# Substitutions in a minibinder against a CdiI immunity protein

The target is a CdiI immunity protein domain-containing protein from the Terrabacteria group.

Target sequence: MHGIIDIEATIAGADSEFPALFQLFGGYFHQDWHEDYATTRDAASAFVREAPPDGVRAAVRELDQLLDMRLDEATLSRLLREGFDCNYVPQVDELTNHDWLVQLRQLLMPGART

Starting binder: MDEEEEKAEAKIIDILRQMGLSPGSIRQILEFIRSSKHRRKQERTVLRQIEENPESGMEYLRWWLPKVVEHYERRVRRREEEEEE

Modelled complex:
């Protein structure tokens, strides 16, 4: 039964289902993101500093929702690249997509609590 | 372009005008948004947020548009540097 999670629909509708993450990944991890940020931590810090507080809180909530889907690595890679147009590939830093998303959540948490 | 898209674009134009951009610069920014599927989806996402919560959504729009302008200006600067070679 494939009706619990329709990953093709999720990829196609990532902007509507995960609007805060869509803005985070598209705005801070776009195809030229290294021109603005030396590291993913720098990009995440900029998002926390620059985005509306409601946006940071929403991004943390959406990360929790995404991680709770317990997608395998191949599916996470497709969602990040095809759904969110995320141009960072965690494997270049020896991270799984899952581990990177957990790290990202931790980096955003201080902004979500203020 | 349908009426919903015209109303959305009017909000974008108003903010860009408030930022002090010329009509020519505004046209260039609009084309920059339209030239990328991803940037068009970003626009749609912010506009949906405005429909759902106007105050919060407009706050997102006022945050997002300066980021787009900064990105566009870096692209223009890079092209100018390449032409100097």
């Amino acid at each position: 039964m494939h009706g619990i999670i329709d990953i093709e629909a999720t990829i196609a509708g990532a902007d509507s289902e995960f609007p805060a993450l869509f803005q985070l990944f598209g705005g801070y991890f776009h195809q030229d993101w290294h021109e603005d940020y030396a590291t993913t931590r720098d990009a995440a810090s900029a998002f926390v500093r620059e985005a509306p507080p409601d946006g940071v809180r929403a991004a943390v909530r959406e990360l929790d929702q995404l991680l709770d889907m317990r997608l395998d690595e191949a599916t996470l890679s497709r969602l990040l690249r095809e759904g969110f147009d995320c141009n960072y590939v965690p494997q270049v830093d020896e991270l799984t997509n899952h581990d990177w998303l957990v790290q990202l959540r931790q980096l955003l948490m201080p902004g979500a609590r203020t | 372009m349908d009426e919903e898209e015209e109303k959305a674009e009017a909000k974008i134009i108003d903010i860009l005008r408030q930022m002090g951009l010329s009509p020519g610069s505004i046209r260039q920014i609009l084309e920059f948004i339209r030239s990328s599927k991803h940037r068009r989806k970003q626009e749609r996402t912010v506009l949906r947020q405005i429909e759902e919560n106007p105050e919060s959504g407009m706050e997102y729009l006022r945050w997002w548009l300066p980021k787009v302008v900064e990105h566009y200006e870096r692209r223009v600067r890079r092209r100018e540097e390449e032409e100097e070679e």

All structures and binding outcomes here are computed predictions, not experimental measurements.

## Trial 1: R44→H

Binder R44 lies in helix 3 of the starting design, our first parent, which has no reliable placement on the target. Is histidine predicted to weaken or strengthen binding?

Neither; the prediction is steady, and the parent stays. The variant also lacks a clear placement, so there are no contacts to compare.

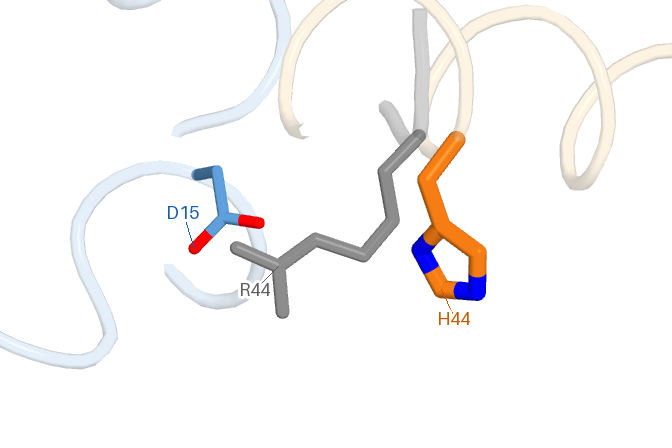
R44→H near target D15, with the old side chain gray, the new one orange and target residues blue. These views use one predicted model apiece and draw its polar contacts as dashes; the text follows the consensus of the predictions, so the two can differ.

## Trial 2: E3→R

Binder E3, in helix 1, likewise has no assignable contacts. Does reversing its charge favour or disfavour predicted binding?

Neither, it seems. Docking remains uncertain, and the substitution is dropped.

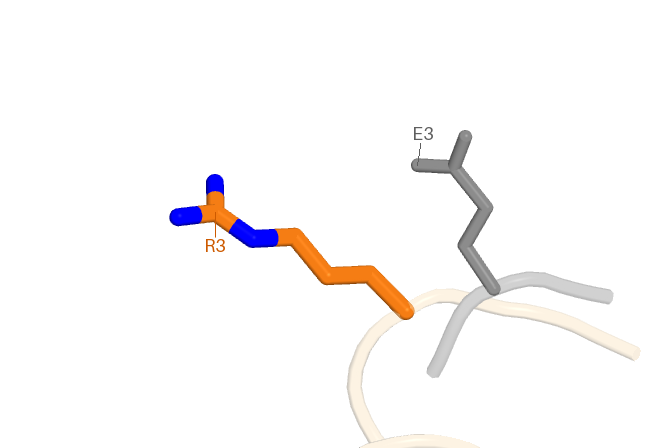
E3→R, with no target residue near enough to draw.

## Trial 3: T45→I

Binder T45 sits in helix 3, with no established partner. Is isoleucine harmful or helpful in the model?

Very helpful, apparently, and this variant becomes the parent. It adopts a defined pose, with I45 against target D15, P19, F22 and Q23. Replacing a hydroxyl with more hydrocarbon probably suits the nonpolar proline and phenylalanine rings.

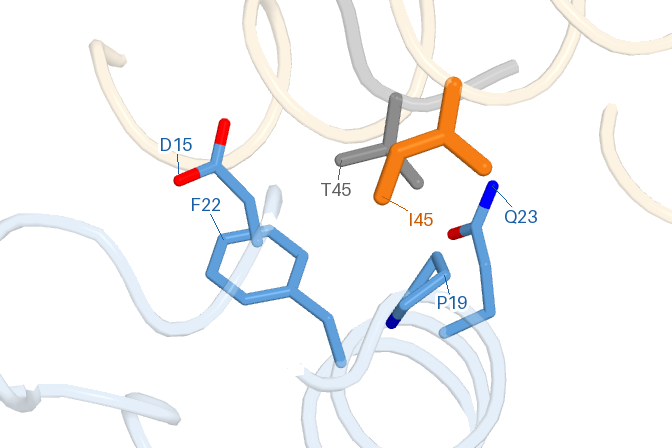
T45→I with target D15, P19, F22 and Q23.

## Trial 4: Y60→E, W64→F, K67→Q, R75→Y

In binder helix 4, Y60 meets target P52, D54 and G55, hydrogen-bonding to the G55 backbone. K67 rests on target Y28, hydrogen-bonds to Y37 and forms a salt bridge with E50. W64 grazes target Q23, and R75 grazes target Q31 and D32. Do these substitutions weaken or strengthen modelled binding?

They weaken it greatly and are discarded. No dependable pose remains. Losing the Y60 ring and placing a negative charge near target D54 may contribute, but no substitution is tested alone.

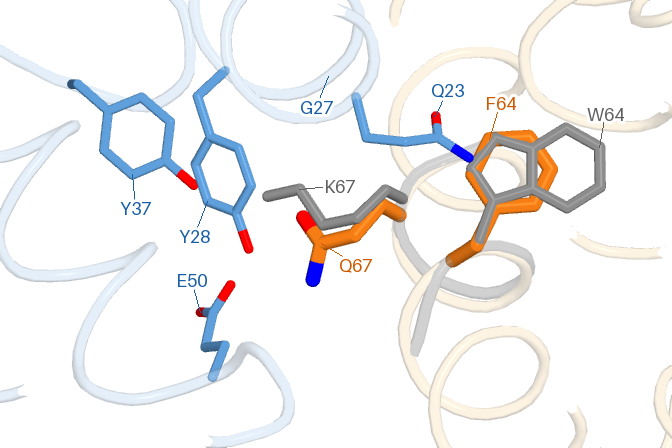
K67→Q and W64→F with target Q23, Y28, Y37 and E50.

## Trial 5: W63→F, W64→Q, H71→W, R75→Q

Also in helix 4, binder W63 nestles among target Q23, Y28, F47, E50, A51 and P52, hydrogen-bonding to Y28. Binder H71 rests on target H30, while W64 and R75 make only glancing contacts. Does this set favour or disfavour predicted binding?

It strongly disfavours it, so the parent stays. The placement becomes uncertain. Phenylalanine lacks tryptophan's size and ring NH, making W63→F a plausible cause, though the others may share responsibility.

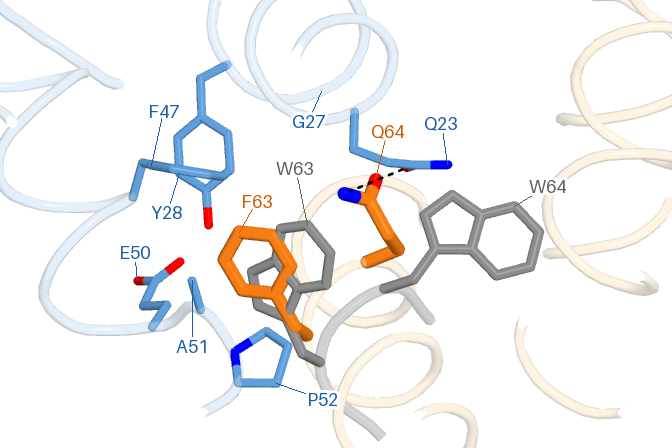
W63→F and W64→Q with target Q23, Y28, F47 and P52.

## Trial 6: Q42→N

Binder Q42, in helix 3, lies against target F22 and Q23, and its backbone hydrogen-bonds to Q23. Is asparagine predicted to be harmful or helpful?

Very harmful, apparently, and Q42 stays. The binder no longer docks convincingly. Asparagine keeps the amide but is shorter and less suited to helices, so reach or helix stability may matter.

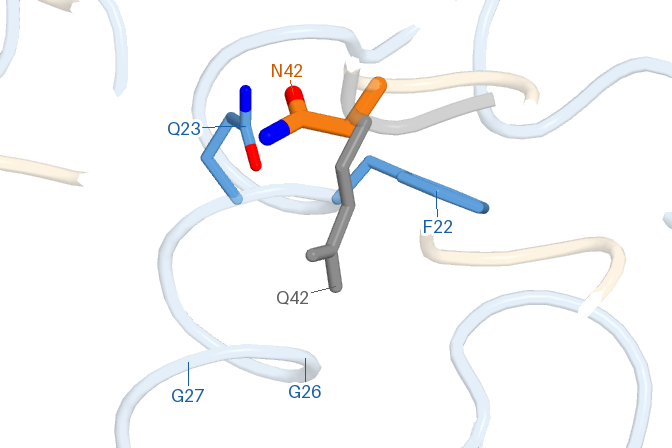
Q42→N with target F22, Q23, G26 and G27.

## Trial 7: Q42→W

Does tryptophan at the same binder position, beside target F22 and Q23, weaken or strengthen computed binding?

It weakens it sharply and is dropped. Again no reliable pose emerges. The bulky ring probably cannot fit where glutamine lies against the target helix.

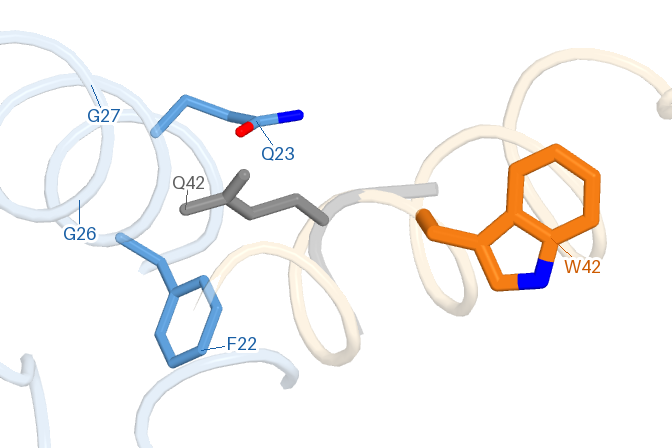
Q42→W with target F22, Q23, G26 and G27.

## Trial 8: E59→R

Binder E59, in helix 4, leans on target P52. Does arginine favour or disfavour modelled binding?

Neither, it seems, and the parent stays. R59 only brushes P52, suggesting that neither close packing nor a negative charge is essential here.

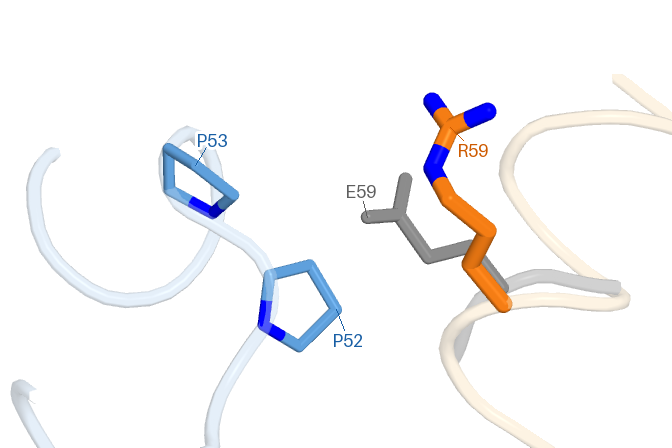
E59→R with target P52 and P53.

## Trial 9: E59→W

Is replacing binder E59 with tryptophan, next to target P52, harmful or helpful in the prediction?

Very harmful, apparently, and it is not kept. W59 covers target P52 and P53, and binder R74 gains a salt bridge to target E35. However, binder Y60 loses its packing and hydrogen bond with target G55, and binder H71 leaves target H30. The large ring may displace helix 4.

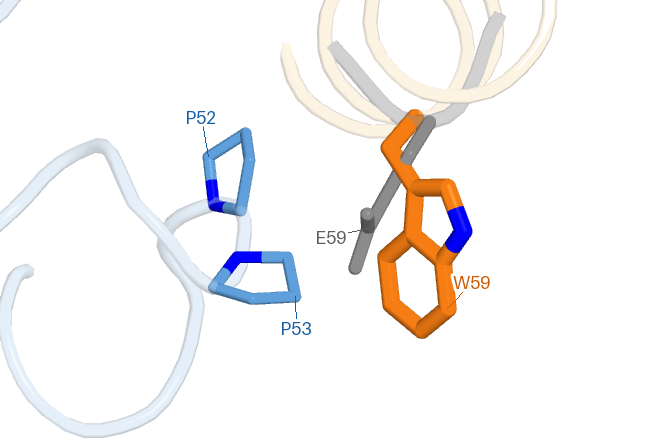
E59→W with target P52 and P53.

## Trial 10: R48→G

Binder R48, in helix 3, makes no lasting contact with the target. Does glycine weaken or strengthen predicted binding?

It weakens it greatly, so R48 stays. G48 makes no lasting contact either, so contacts do not explain the result. Glycine's flexibility may destabilise the helix carrying Q42 and I45.

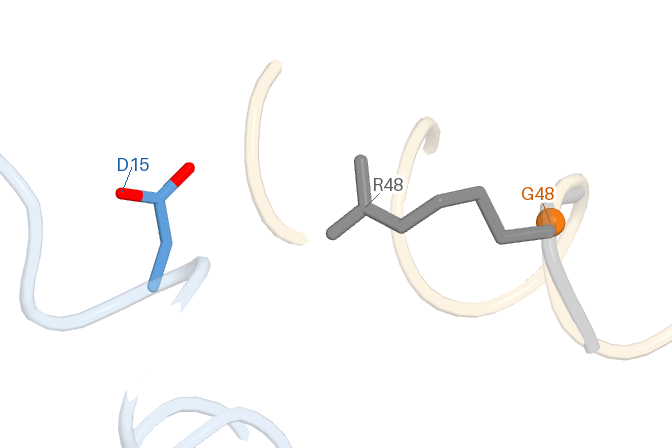
R48→G near target D15.

## Trial 11: H71→T

Binder H71, in helix 4, sits against target H30. Does threonine favour or disfavour computed binding?

It disfavours it and is dropped. T71 has no consistent partner, probably because it is too short. Binder S56 gains a hydrogen bond to target D54, and binder R74 gains packing with target D32 and a salt bridge to E35, but these apparently do not compensate.

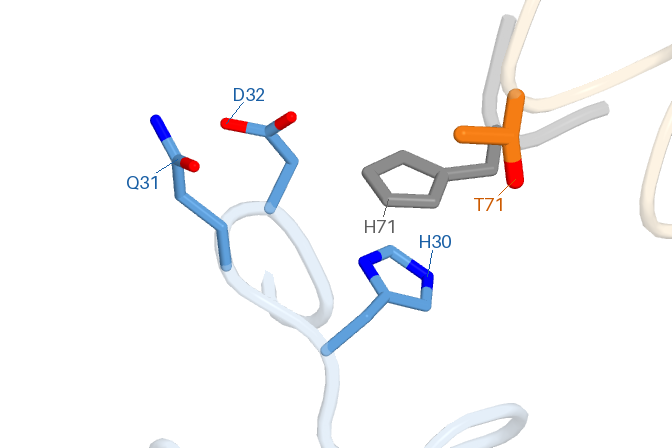
H71→T with target H30, Q31 and D32.

## Trial 12: E59→I

The parent still has E59 against target P52. Is isoleucine expected to be harmful or helpful?

Very harmful, apparently, and E59 remains. The variant has no trustworthy placement. With arginine tolerated and tryptophan not, this position seems to prefer a flexible, polar side chain to a hydrophobic one.

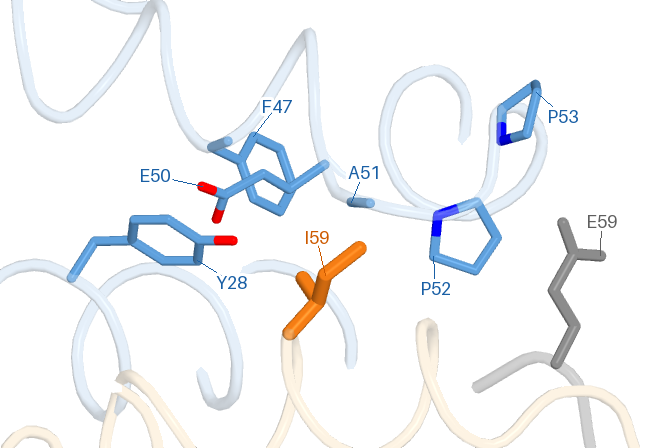
E59→I with target E50, A51, P52 and P53.

## Trial 13: H38→R

Binder H38, in helix 3, touches target F22 and D85. Does arginine weaken or strengthen modelled binding?

It strengthens it, and R38 joins I45 in the parent. Arginine keeps those contacts, reaches target G26, hydrogen-bonds to Q31 and forms a salt bridge with D85. Binder Q42 gains a hydrogen bond to target Q23, while binder K41 loses one to the backbone of target A12. A long, positive side chain likely suits the acidic D85.

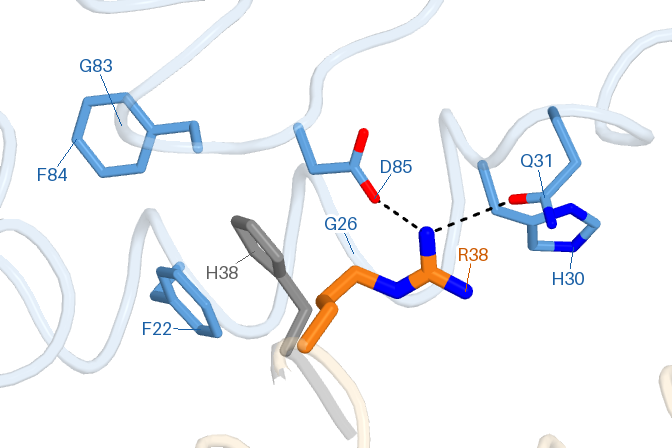
H38→R with target F22, G26, Q31 and D85.

## Trial 14: R38→K

Binder R38 now engages target F22, G26, Q31 and D85. Does lysine favour or disfavour predicted binding?

Neither, it seems, so R38 stays. K38 retains the packing and salt bridge, hydrogen-bonding to the G26 backbone instead of Q31. Length and charge appear to be what counts. Binder H71 also loses its contact with target H30, so that contact alone may not explain trial 11.

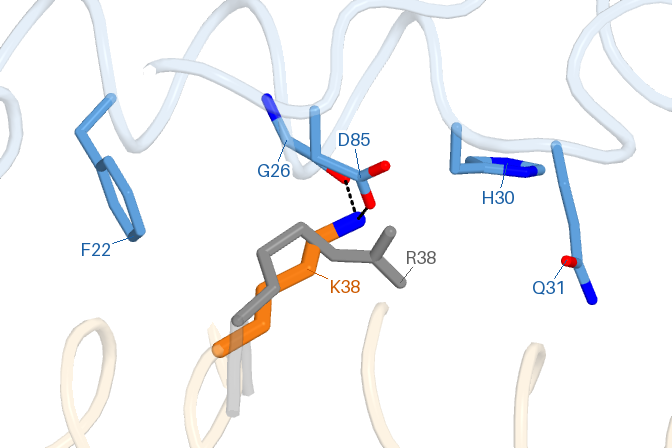
R38→K with target F22, G26, Q31 and D85.

## Trial 15: R38→L, Q42→M, R74→M, R75→E

Binder R38, R74 and R75 form salt bridges with target D85, D36 and D32 respectively, while binder Q42 hydrogen-bonds to target Q23. Are these substitutions across helices 3 and 4 harmful or helpful in the model?

Very harmful, apparently, and none is kept. The defined pose disappears. Removing positive charges that face acidic residues is a likely cause, though the individual effects cannot be separated.

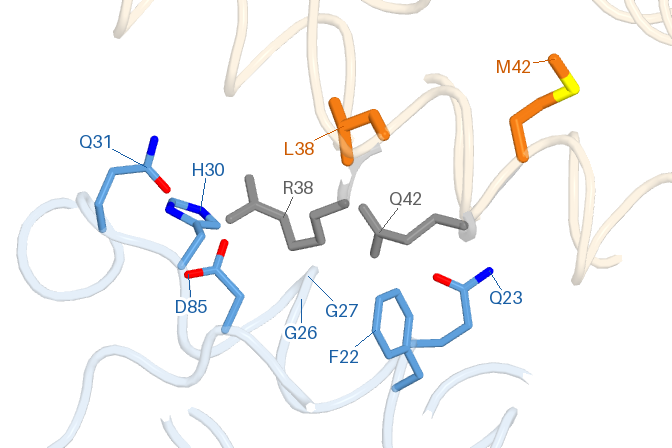
R38→L and Q42→M with target F22, Q23, Q31 and D85.

## Trial 16: K67→L, E70→K, V76→A, E83→P

Binder K67 contacts target Y28, Y37 and E50. Binder E70 and V76, in helix 4, and E83, in a loop, have no regular partners. Does this set weaken or strengthen predicted binding?

It strengthens it, and all four pass into the parent. L67 still rests on target Y28 but gives up lysine's hydrogen bond and salt bridge. K70 reaches target D36, while A76 and P83 stay unengaged. Leucine may suit the aromatic ring, and lysine the acidic surroundings, but neither can be credited separately.

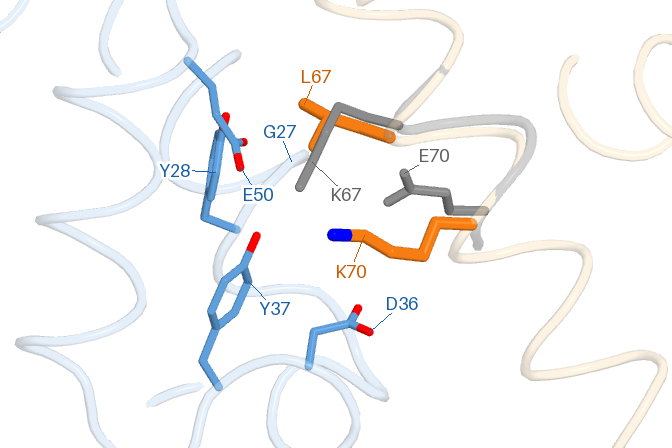
K67→L and E70→K with target Y28, D36, Y37 and E50.

## Trial 17: Q42→L

Binder Q42 now fits against target F22, Q23 and G26, hydrogen-bonding to Q23. Does leucine favour or disfavour modelled binding?

It disfavours it, and Q42 stays. L42 keeps the packing without the hydrogen bonding. Binder Q49 bonds to target Q23 instead, and binder R38 shifts its bonding from the backbone of target G26 to that of F84 and D85. Alongside the asparagine and tryptophan results, this suggests that both glutamine's size and its amide matter.

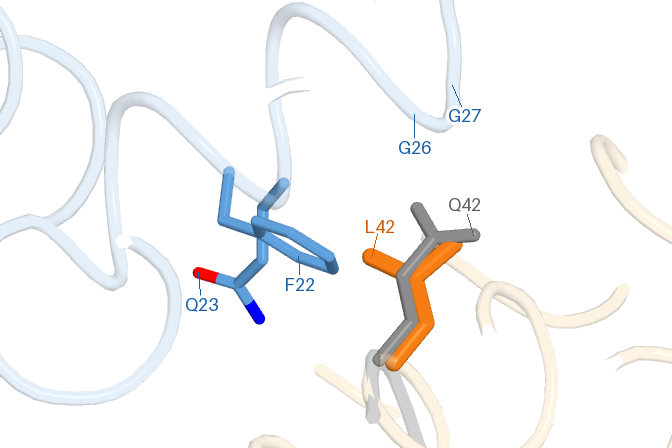
Q42→L with target F22, Q23, G26 and G27.

## What this target wants from a binder

The best design comes from trial 16 and carries H38→R, T45→I, K67→L, E70→K, V76→A and E83→P. It is predicted to bind far better than the start, with a confidently modelled interface.

Final binder: MDEEEEKAEAKIIDILRQMGLSPGSIRQILEFIRSSKRRRKQERIVLRQIEENPESGMEYLRWWLPLVVKHYERRARRREEEPEE

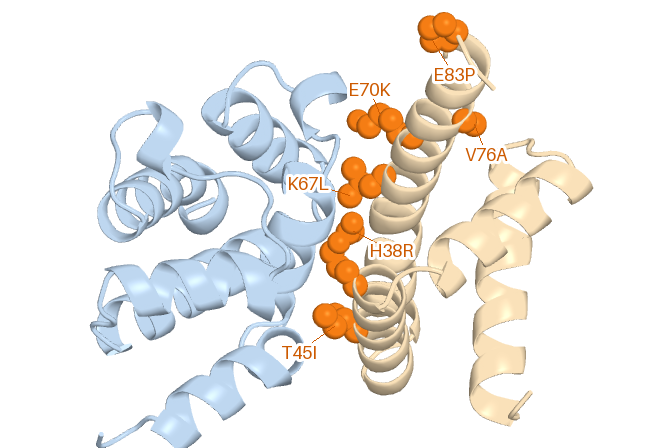
The final complex, with the target pale blue, the binder pale orange and side chains that differ from the start as orange spheres.

On binder helix 3, the predictions favour hydrophobic isoleucine at 45 against target P19 and F22, glutamine at 42 beside target Q23, and arginine or lysine at 38 facing target D85. Binder K41, never varied, pairs with target D15.

On helix 4, the favoured design places Y60 by target P52 and G55, W63 among target Y28, F47 and P52, and L67 on target Y28. Binder K70, H71, R74, R75 and R78 face the largely acidic target stretch from H30 to D36. Of these helix 4 positions, only 71 is tested alone, with histidine preferred to threonine.

The predictions argue against hydrophobic residues at binder position 59, shorter, bulkier or nonpolar replacements at 42, glycine at 48, and combinations that strip away the interface's aromatic contacts or several of its arginines.